The target is an HTH lysR-type domain-containing protein from Alphaproteobacteria, a member of a family of transcription regulators that bind DNA through a helix-turn-helix near the N-terminus. The binder is a minibinder of 72 residues. Every structure and every verdict on binding below is computed from predicted complexes, and nothing has been measured.

Target sequence: MIGNLFTLKQLEALIWVADLGSFRRAAAHLNTTQPNISARISGLEATLGVTLMQRDAGSIRLTEKGSALLAQARRVLREAEALVETAARPDLIDDSLRLGVTEVVASTWLRPFLRALAEVYPNLTVELTVDLSRDLDQELAAHALDLTLQTAPFSTPASGQVDLATYDYIWVAAPELAAQIGPAADFDAMLRHPVLGHARHTQAHSDLIGRFDGTTAPKARLVPSSSLSAAMNMVLDGMGVAVMPRVMVAAALADGALRILPAAWHPRPLQVAARYHADRTPAYVTRAAELARDCAQVFDAEDRKNLSHP
Starting design: MKRDGKIDFSLLLFLYEVRERFSDDEEIRDMINEVIKAVRKGDPKYEKLFEELEEELKRKYGYRLKYKPRRR

Here is the predicted structure of the unmutated complex.
């Protein structure tokens, strides 16, 4: 009887030790102890009469048999999930989703997305990270995240990607500074003031450098920041100009706290995508990416209504 | 305009970032706001105020500011 040979918990332990490269991290992910994970792996090895992995000098390596078994273990767990989906019982999913998002998502439609996700998977736990896209790419590649909702450019290919949105940039300043710059808002007038924001490793920062000729634009005039909200607060205080995704400043524009500078040039539009490992991830991760697309589409429709009703 | 090279805008933006992190601590937020005010005015006393902020963050949270003001 196959049910007497091994358990799904033993297969889960194998998968997560392999994906995370750490017994400690696998134990944390599975809400259990390191000795328990070790016992699950050893039990599987003893039953099947094989060695699945080796622990050398603080690192973990799969054996040839371990790699082959890992591939089959993933298929078994996907079919077990398909059984749950066939039964229409997403409430039986009690796993953790390690979700990484960029600030533009966090400040716009993240809350509606988390609500939609909880309605579909009421027992799914979300572990949220807010970070820059380059760091999210690295964490996804390291299997420290299951899903990202992040901005381009993408530093590595992902086997699962769903396009979510494209957000245009606008130039903004506080009203008093906007008045000093004037209604033409040419770049000679604007660049008398510091340009606040965008982290050094972002597409927007690269576009700003390329547009304003890095040999004639001292770094003190382009003031990078890893926090767009901190840059926006400094702009609100009249200390400079910024180019911001319009969706992030829509409320400040509506309240009159910021004014649009009608500049002739903007960075490339901000592309947002959901990214994951399609070949290694539970079906609820793919479903979460689809829910994110739905939430982004609803947000875009509401945002367009605001534009057509100034 | 009084925005020439005397105002360290990189330091200002760093202080805005730190203020967000400690937004729940009124005493620290007030200290950060005093440093911000001095930097915006070009007041050289901002260096002493920044050092006082560093010492208080270290005392209260064990936290070390990562910004190093430009010296030489």
């Amino acid at each position: 009887m196959i049910g007497n040979l091994f358990t799904l918990k033993q297969l889960e332990a194998l998968i997560w030790v392999a994906d995370l490269g750490s017994f400690r991290r696998a134990a944390a992910h599975l809400n259990t102890t390191q000795p328990n994970i070790s016992a699950r792996i050893s039990g599987l090895e003893a039953t099947l009469g094989v060695t699945l992995m080796q622990r050398d000098a603080g690192s973990i390596r799969l054996t040839e048999k371990g790699s082959a078994l890992l591939a089959q273990a993933r298929r078994v767990l996907r079919e077990a999930e398909a059984l749950v989906e066939t039964a229409a019982r997403p409430d039986l999913i009690d796993d953790s989703l390690r979700l990484g998002v960029t600030e533009v998502v966090a400040s716009t439609w993240l809350r509606p997305f988390l609500r939609a996700l909880a309605e579909v998977y009421p027992n799914l736990t979300v572990e949220l990270t807010v970070d820059l896209s380059r760091d999210l790419d690295q964490e996804l590649a390291a299997h420290a995240l299951d899903l990202t909702l992040q901005t381009a450019p993408f530093s590595t290919p992902a086997s699962g990607q769903v396009d979510l949105a494209t957000y245009d940039y606008i130039w903004v300043a506080a009203p008093e500074l906007a008045a000093q710059i004037g209604p033409a808002a040419d770049f000679d007038a604007m660049l008398r003031h510091p340009v606040l924001g965008h982290a050094r490793h972002t597409q927007a920062h690269s576009d700003l450098i390329g547009r304003f000729d890095g040999t004639t634009a001292p770094k003190a005039r382009l003031v990078p920041s890893s926090s767009l909200s901190a840059a926006m607060n400094m702009v609100l205080d009249g200390m400079g100009v910024a180019v911001m995704p319009r969706v992030m400043v829509a409320a400040a524009l509506a309240d009159g706290a910021l004014r649009i500078l009608p500049a002739a040039w903007h960075p490339r539009p901000l592309q947002v995508a959901a990214r994951y490992h399609a070949d290694r991830t539970p079906a609820y991760v793919t479903r979460a990416a689809e829910l994110a697309r739905d939430c982004a589409q609803v947000f875009d429709a509401e945002d367009r209504k605001n534009l057509s009703h100034p | 305009m009084k925005r020439d090279g005397k105002i360290d805008f990189s330091l200002l933006l760093f202080l805005y970032e730190v203020r967000e992190r400690f937004s729940d601590d009124e005493e620290i937020r007030d200290m950060i706001n005093e440093v911000i005010k001095a930097v915006r005015k070009g007041d050289p006393k901002y260096e002493k105020l920044f050092e006082e902020l560093e010492e208080e963050l270290k005392r209260k949270y064990g936290y070390r500011l990562k910004y190093k003001p430009r010296r030489r």

The starting design sits on a stretch of the target running from P194 to M239, where loops supply P194, V223, S225, S227 and M239, and helices supply S229, A230, A231, N233, M234 and D237. Most of the binder's contacts come from one face of its first helix. F9 packs against P194 and M234, L12 against M234, and L13 against V223, S225, A230, A231 and M234. Y16 lies against N233, M234 and D237 and hydrogen-bonds to D237. Further along, E17 hydrogen-bonds to S225 and packs on A230, while E20 hydrogen-bonds to S227, S229 and the backbone of A230. From the second helix, R40 packs on M239 and hydrogen-bonds to the backbone of D237. The site is thus greasy in the middle, with serines on one side and an acid, D237, on the other. This design is the first template.

The first mutant carries E20V and R40K. In the template, E20 bonds to the target's serines and to the backbone of A230, and R40 reaches D237 and M239. Introduce E20V and R40K together and what you get is a predicted decline in binding, so the template stays. The modelled complex is too uncertain for its new contacts to be read. A likely reason is that valine, being nonpolar, cannot replace the hydrogen bonds of E20, though the lysine change may share the blame.

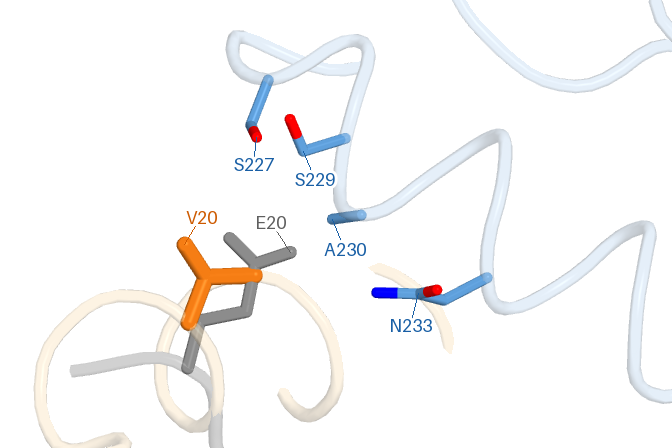
E20V, with the old side chain in gray, the new one in orange and the target's S227, S229, A230 and N233 in blue. In every panel, a dashed line is a polar contact in that particular model; the description keeps to bonds found in a majority of the models.

The next mutant pairs F9G with R40K. F9 is the aromatic residue near the start of the first helix that covers P194 and M234, and R40 is again the contact to D237 and M239. Predicted affinity for the target after F9G and R40K: reduced, and the template is kept. No reliable placement emerges for the altered residues. Glycine has no side chain, so the packing on P194 and M234 is probably lost, but the pair does not separate its two changes.

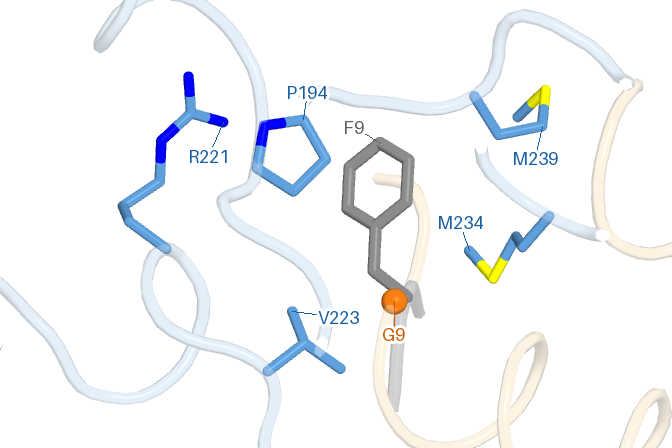
F9G, laid onto the earlier design's pose, beside the target's P194, R221, V223, M234 and M239.

Another mutant combines R3W, in the loop before the first helix, with E20Y. R3 has no steady contact with the target, whereas E20 holds S227, S229 and A230. The predicted affinity flag for R3W plus E20Y reads down against the template, which remains in place. The prediction does not settle on a dependable interface. Tyrosine is bulkier than glutamate and carries no charge, so it may be a poor stand-in beside these serines; what W3 contributes is unknown.

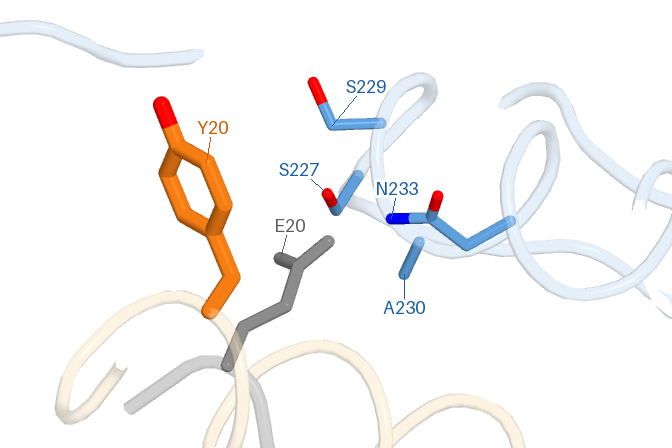
E20Y, with the target's S227, S229, A230 and N233.

Here the changes are F9Y and S10A, neighbors at the start of the first helix. F9 packs on P194 and M234, and S10 only grazes V223. Against the template, F9Y with S10A is predicted to leave the binder a better binder, and both changes are carried forward. The listed contacts do not explain the gain: Y9 packs on the same two residues, and A10 makes the same slight touch on V223. Tyrosine adds a polar hydroxyl to the ring and alanine removes one from its neighbor, and either could matter.

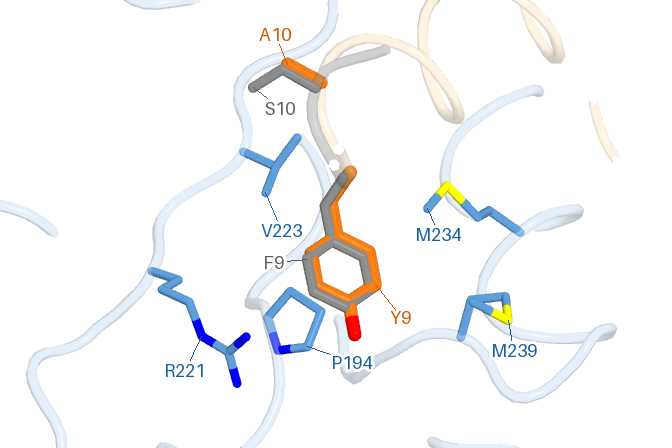
F9Y and S10A, near the target's P194, R221, V223, M234 and M239.

With Y9 and A10 now in the template, the next mutant makes L13W and E20L. L13 is central to the interface, touching V223, S225, A230, A231 and M234, and E20 keeps its hydrogen bonds to the serine side. L13W and E20L, compared with the template, are predicted to reduce affinity for the target by a large margin, and neither is kept. The new contacts cannot be trusted. Tryptophan is much larger than leucine and may not fit among so many neighbors, while leucine at 20 gives up the polar contacts; the two effects are not separated.

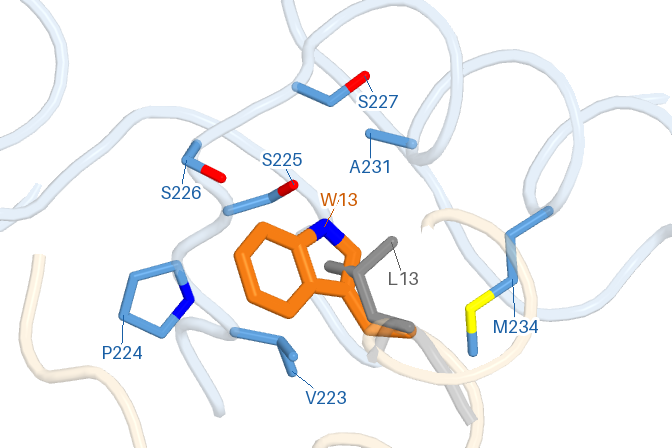
L13W, laid onto the earlier design's pose, with the target's V223, P224, S225, S226, S227, A231 and M234.

The following mutant carries Y9D and E17Y. Y9 rests on P194 and M234, and E17 hydrogen-bonds to S225. It is through Y9D and E17Y that the binder is modified, and its predicted affinity for the target falls steeply below the template's, which stands. The model gives no firm picture of either new residue. A small charged aspartate is a poor match for the nonpolar P194 and M234, which probably contributes, alongside the loss of the acid at 17.

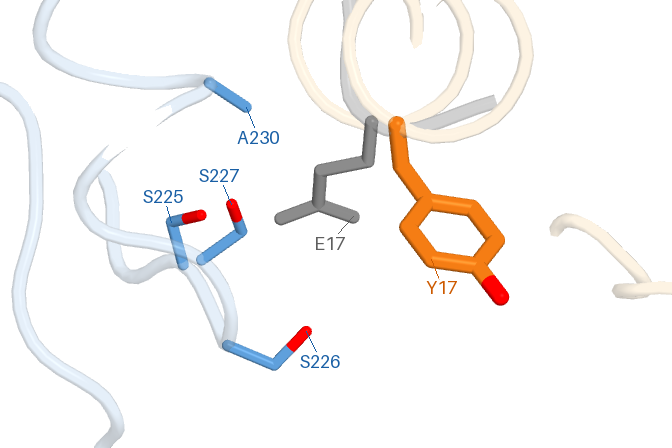
E17Y, laid onto the earlier design's pose, with the target's S225, S226, S227 and A230.

The same two positions change again, this time to Y9R and E17I. The template still has Y9 against P194 and M234 and E17 bonded to S225. Introduce Y9R and E17I and what you get is a large predicted decline in binding, with the template unchanged. Once more the interface is not resolved with any confidence. Isoleucine has no polar group to offer S225, and arginine brings charge to a nonpolar spot; either or both could be at fault.

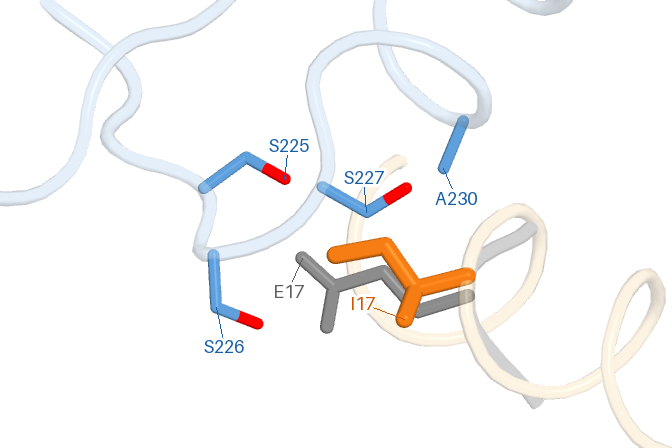
E17I, laid onto the earlier design's pose, with the target's S225, S226, S227 and A230.

Attention moves to I7Y and R40H. I7, in the loop before the first helix, makes only marginal contact with M239, and R40 packs on that same methionine. Predicted affinity for the target after I7Y and R40H: reduced relative to the template, so neither change is retained. Where the new side chains lie is uncertain. Histidine is shorter than arginine and may cover M239 less well, but the tyrosine next to it could equally be the trouble.

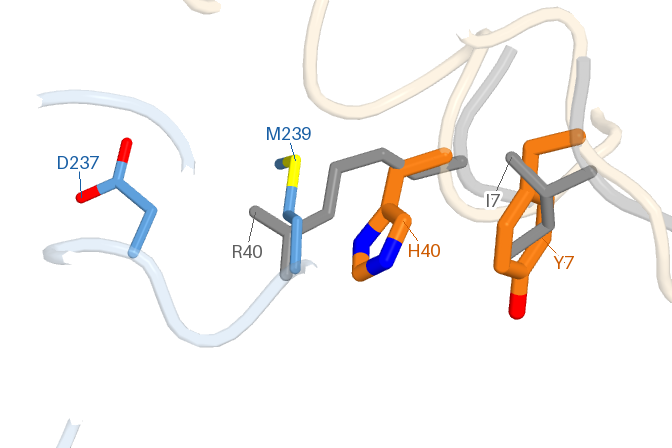
R40H and I7Y, with the target's D237 and M239.

L13H and Y16I come next. L13 has its broad packing from V223 to M234, and Y16 packs on N233, M234 and D237 while hydrogen-bonding to D237. The predicted affinity flag for L13H plus Y16I is firmly down, far below the template, which is retained. The computed pose is not dependable enough to list contacts. Histidine is more polar than leucine in a largely nonpolar setting, and isoleucine cannot hydrogen-bond to D237, so both changes are plausible causes.

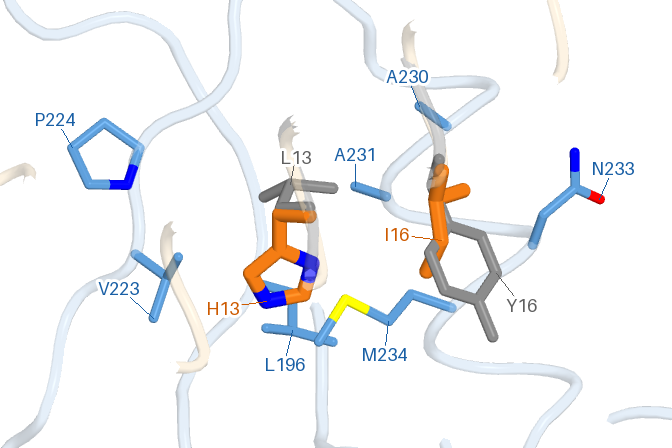
L13H and Y16I, laid onto the earlier design's pose, with the target's L196, V223, P224, A230, A231, N233 and M234.

The next mutant has Y9F, which restores the starting residue, and Y16Q. Y9 packs on P194 and M234; Y16 serves N233, M234 and D237. Against the template, Y9F with Y16Q is predicted to leave the binder a far poorer binder, and it is set aside. No trustworthy contacts replace the old ones. Glutamine is still polar but lacks an aromatic ring, so weaker packing at 16 is a reasonable suspicion, with the loss of the hydroxyl at 9 as another.

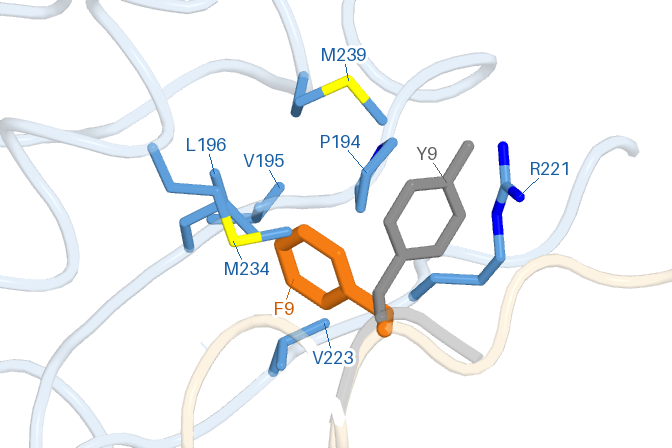
Y9F, laid onto the earlier design's pose, with the target's P194, V195, L196, R221, V223, M234 and M239.

Now the pair is Y9M and Y16R, at the same two tyrosines with the same template contacts. Y9M and Y16R, compared with the template, are predicted to reduce affinity for the target strongly, and the template carries on. The modelled interface is again unclear. Arginine's charge is opposite to that of D237, yet this does not rescue the mutant; the loss of both aromatic rings may be what counts.

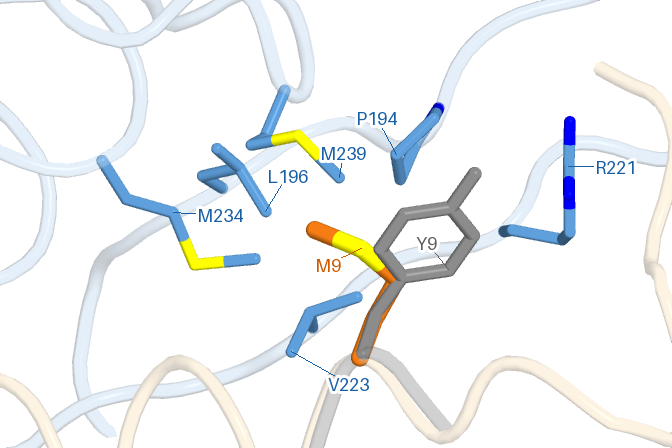
Y9M, laid onto the earlier design's pose, with the target's P194, L196, R221, V223, M234 and M239.

A further mutant joins L13F to E17D. L13 packs on V223, S225, A230, A231 and M234, and E17 hydrogen-bonds to S225. It is through L13F and E17D that the binder is modified, and its predicted affinity for the target falls far below the template's, so both are dropped. Neither new residue is placed with confidence. Phenylalanine is bulkier than leucine, and aspartate is shorter than glutamate, so a crowded center and a shortened reach are both possible reasons.

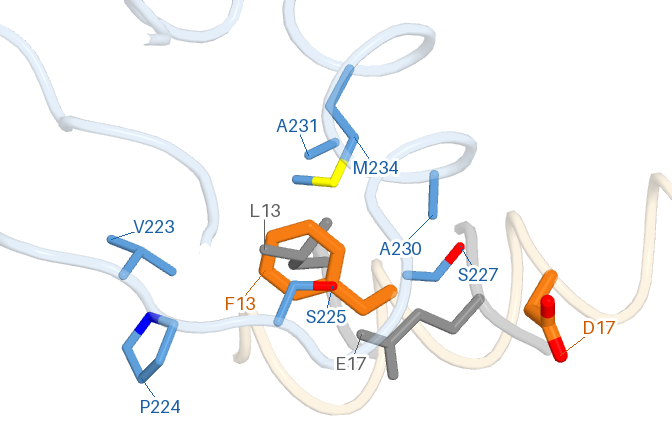
L13F and E17D, with the target's V223, P224, S225, S227, A230, A231 and M234.

The next mutant changes L13M and, in the second helix, A38Y. L13 has the contacts just described, while A38 has no steady contact with the target. Introduce L13M and A38Y and what you get is a large predicted improvement in binding, and both enter the template. M13 now packs on L196, V223, S225, A231 and M234, gaining L196 and giving up A230. Y38 still has no steady contact, and Y9 no longer packs on M234. Methionine is nonpolar like leucine but more flexible, which may suit this surface; A38Y could also help indirectly.

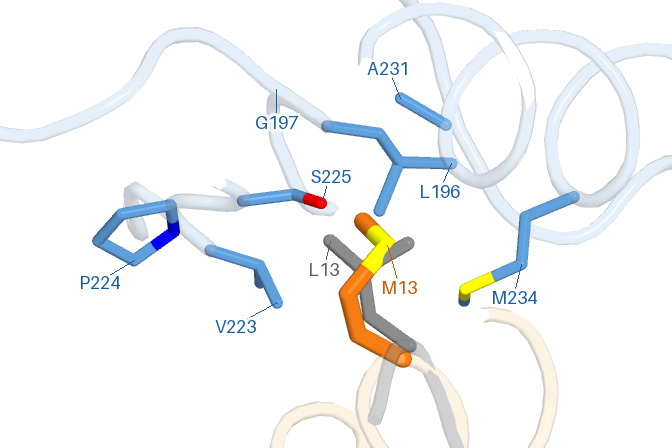
L13M, with the target's L196, G197, V223, P224, S225, A231 and M234.

From this template, the next mutant makes A10M and V39A. A10 merely brushes V223, and V39, in the second helix, has no steady contact. Predicted affinity for the target after A10M and V39A: improved over the template, and both are carried forward. M10 packs on V223 and P224, and A39 still makes no steady contact. Y16 also gains packing on M239, while Y9 loses R221. The longer nonpolar side chain at 10 probably accounts for much of the gain, since it covers nonpolar residues that alanine hardly reaches.

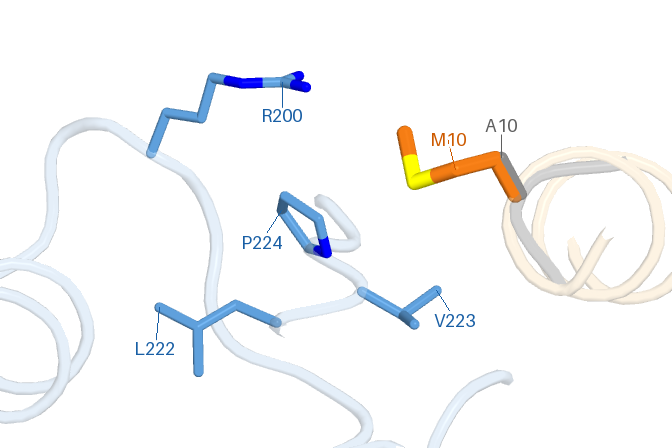
A10M, with the target's R200, L222, V223 and P224.

D24G, in the loop after the first helix, and D30R, in the second helix, make up the next mutant. Neither aspartate has a steady contact with the target. The predicted affinity flag for D24G plus D30R is flat: about the same as the template, which is kept. G24 and R30 have no steady contact either. Changes in size and charge here probably matter little because these positions do not take part in the interface.

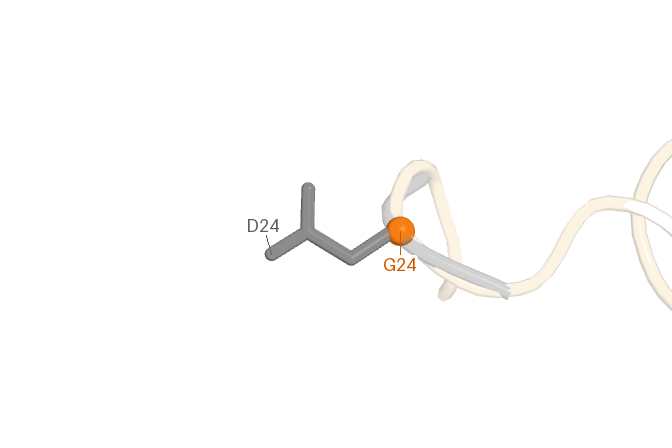
D24G, with no target residue close enough to be drawn.

The next mutant returns to Y9F, now with E17D. In the current template Y9 packs on P194 and V223, and E17 hydrogen-bonds to S225 and to the backbone of S226. Against the template, Y9F with E17D is predicted to leave the binder a far poorer binder, and neither is kept. F9 still packs on P194 and V223 and adds R221, but D17 loses both hydrogen bonds and has only slight contact with S227 and A230. E20 trades its bond to S227 for one to N233. The shorter acid at 17 is the likelier weak point, though the pair leaves this unproven.

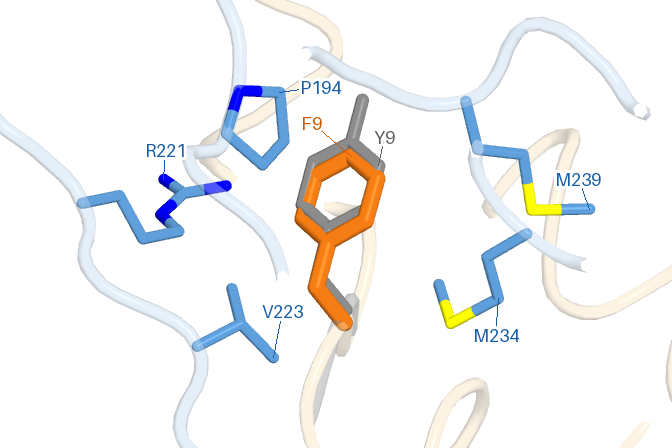
Y9F, with the target's P194, R221, V223, M234 and M239.

The last mutant combines E17N with R40K. E17 has its bonds to S225 and S226, and R40 hydrogen-bonds to the backbone of D237 and packs on M239. E17N and R40K, compared with the template, are predicted to reduce affinity for the target, so the template stands. The contacts do not readily explain this. N17 hydrogen-bonds to S225, S226 and the backbone of S227 and packs on A230; K40 forms a salt bridge with D237 and packs on it and on M239. Y9 regains M234, but M13 loses A230 and Y16 loses M239, small losses that may or may not be the cause.

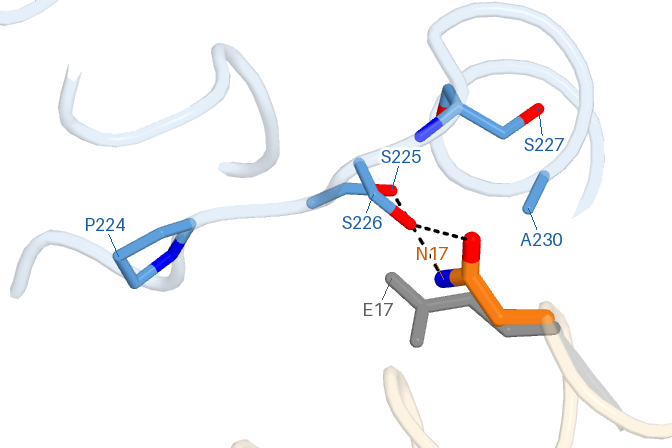
E17N, with the target's P224, S225, S226, S227 and A230.

The best design overall is therefore the template that took in A10M and V39A. It differs from the start by F9Y, S10M, L13M, A38Y and V39A, and is predicted to bind far better.

Final design: MKRDGKIDYMLLMFLYEVRERFSDDEEIRDMINEVIKYARKGDPKYEKLFEELEEELKRKYGYRLKYKPRRR

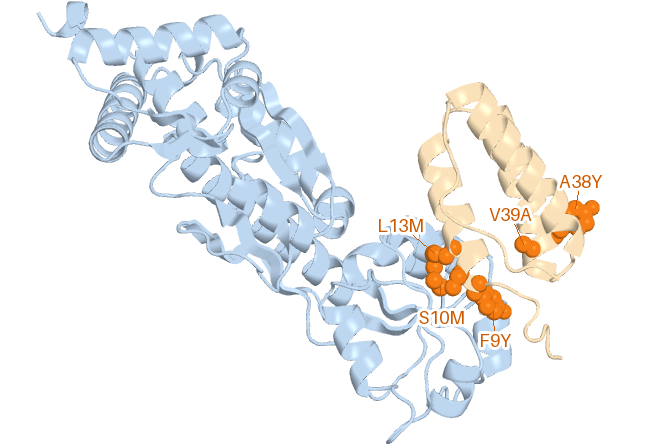
The whole final complex, with the target in pale blue, the binder in pale orange and the side chains that differ from the start as orange spheres.

What this target wants, as far as the predictions go, is a first helix that is nonpolar in the middle and polar at chosen points. At 13, the center, they favor methionine over leucine, and mutants with tryptophan, phenylalanine or histidine there all fare far worse. At 10, methionine is favored for covering V223 and P224. At 9, tyrosine by P194 and V223 looks best; glycine, aspartate, arginine, methionine and phenylalanine all appear in poorer mutants, always with a second change.

Y16 seems worth keeping for both its ring and its hydrogen bond to D237, since isoleucine, glutamine and arginine each accompany a large drop. On the serine side, glutamate is favored at 17 and 20. Nonpolar residues or tyrosine at either place go with losses, and at 17 even aspartate and asparagine do. R40 is best left as arginine, although lysine and histidine were never tried alone. Positions 24 and 30 appear free to vary, and what A38Y and V39A contribute remains open. Because every mutant carries two changes, these are preferences to test singly, not settled rules.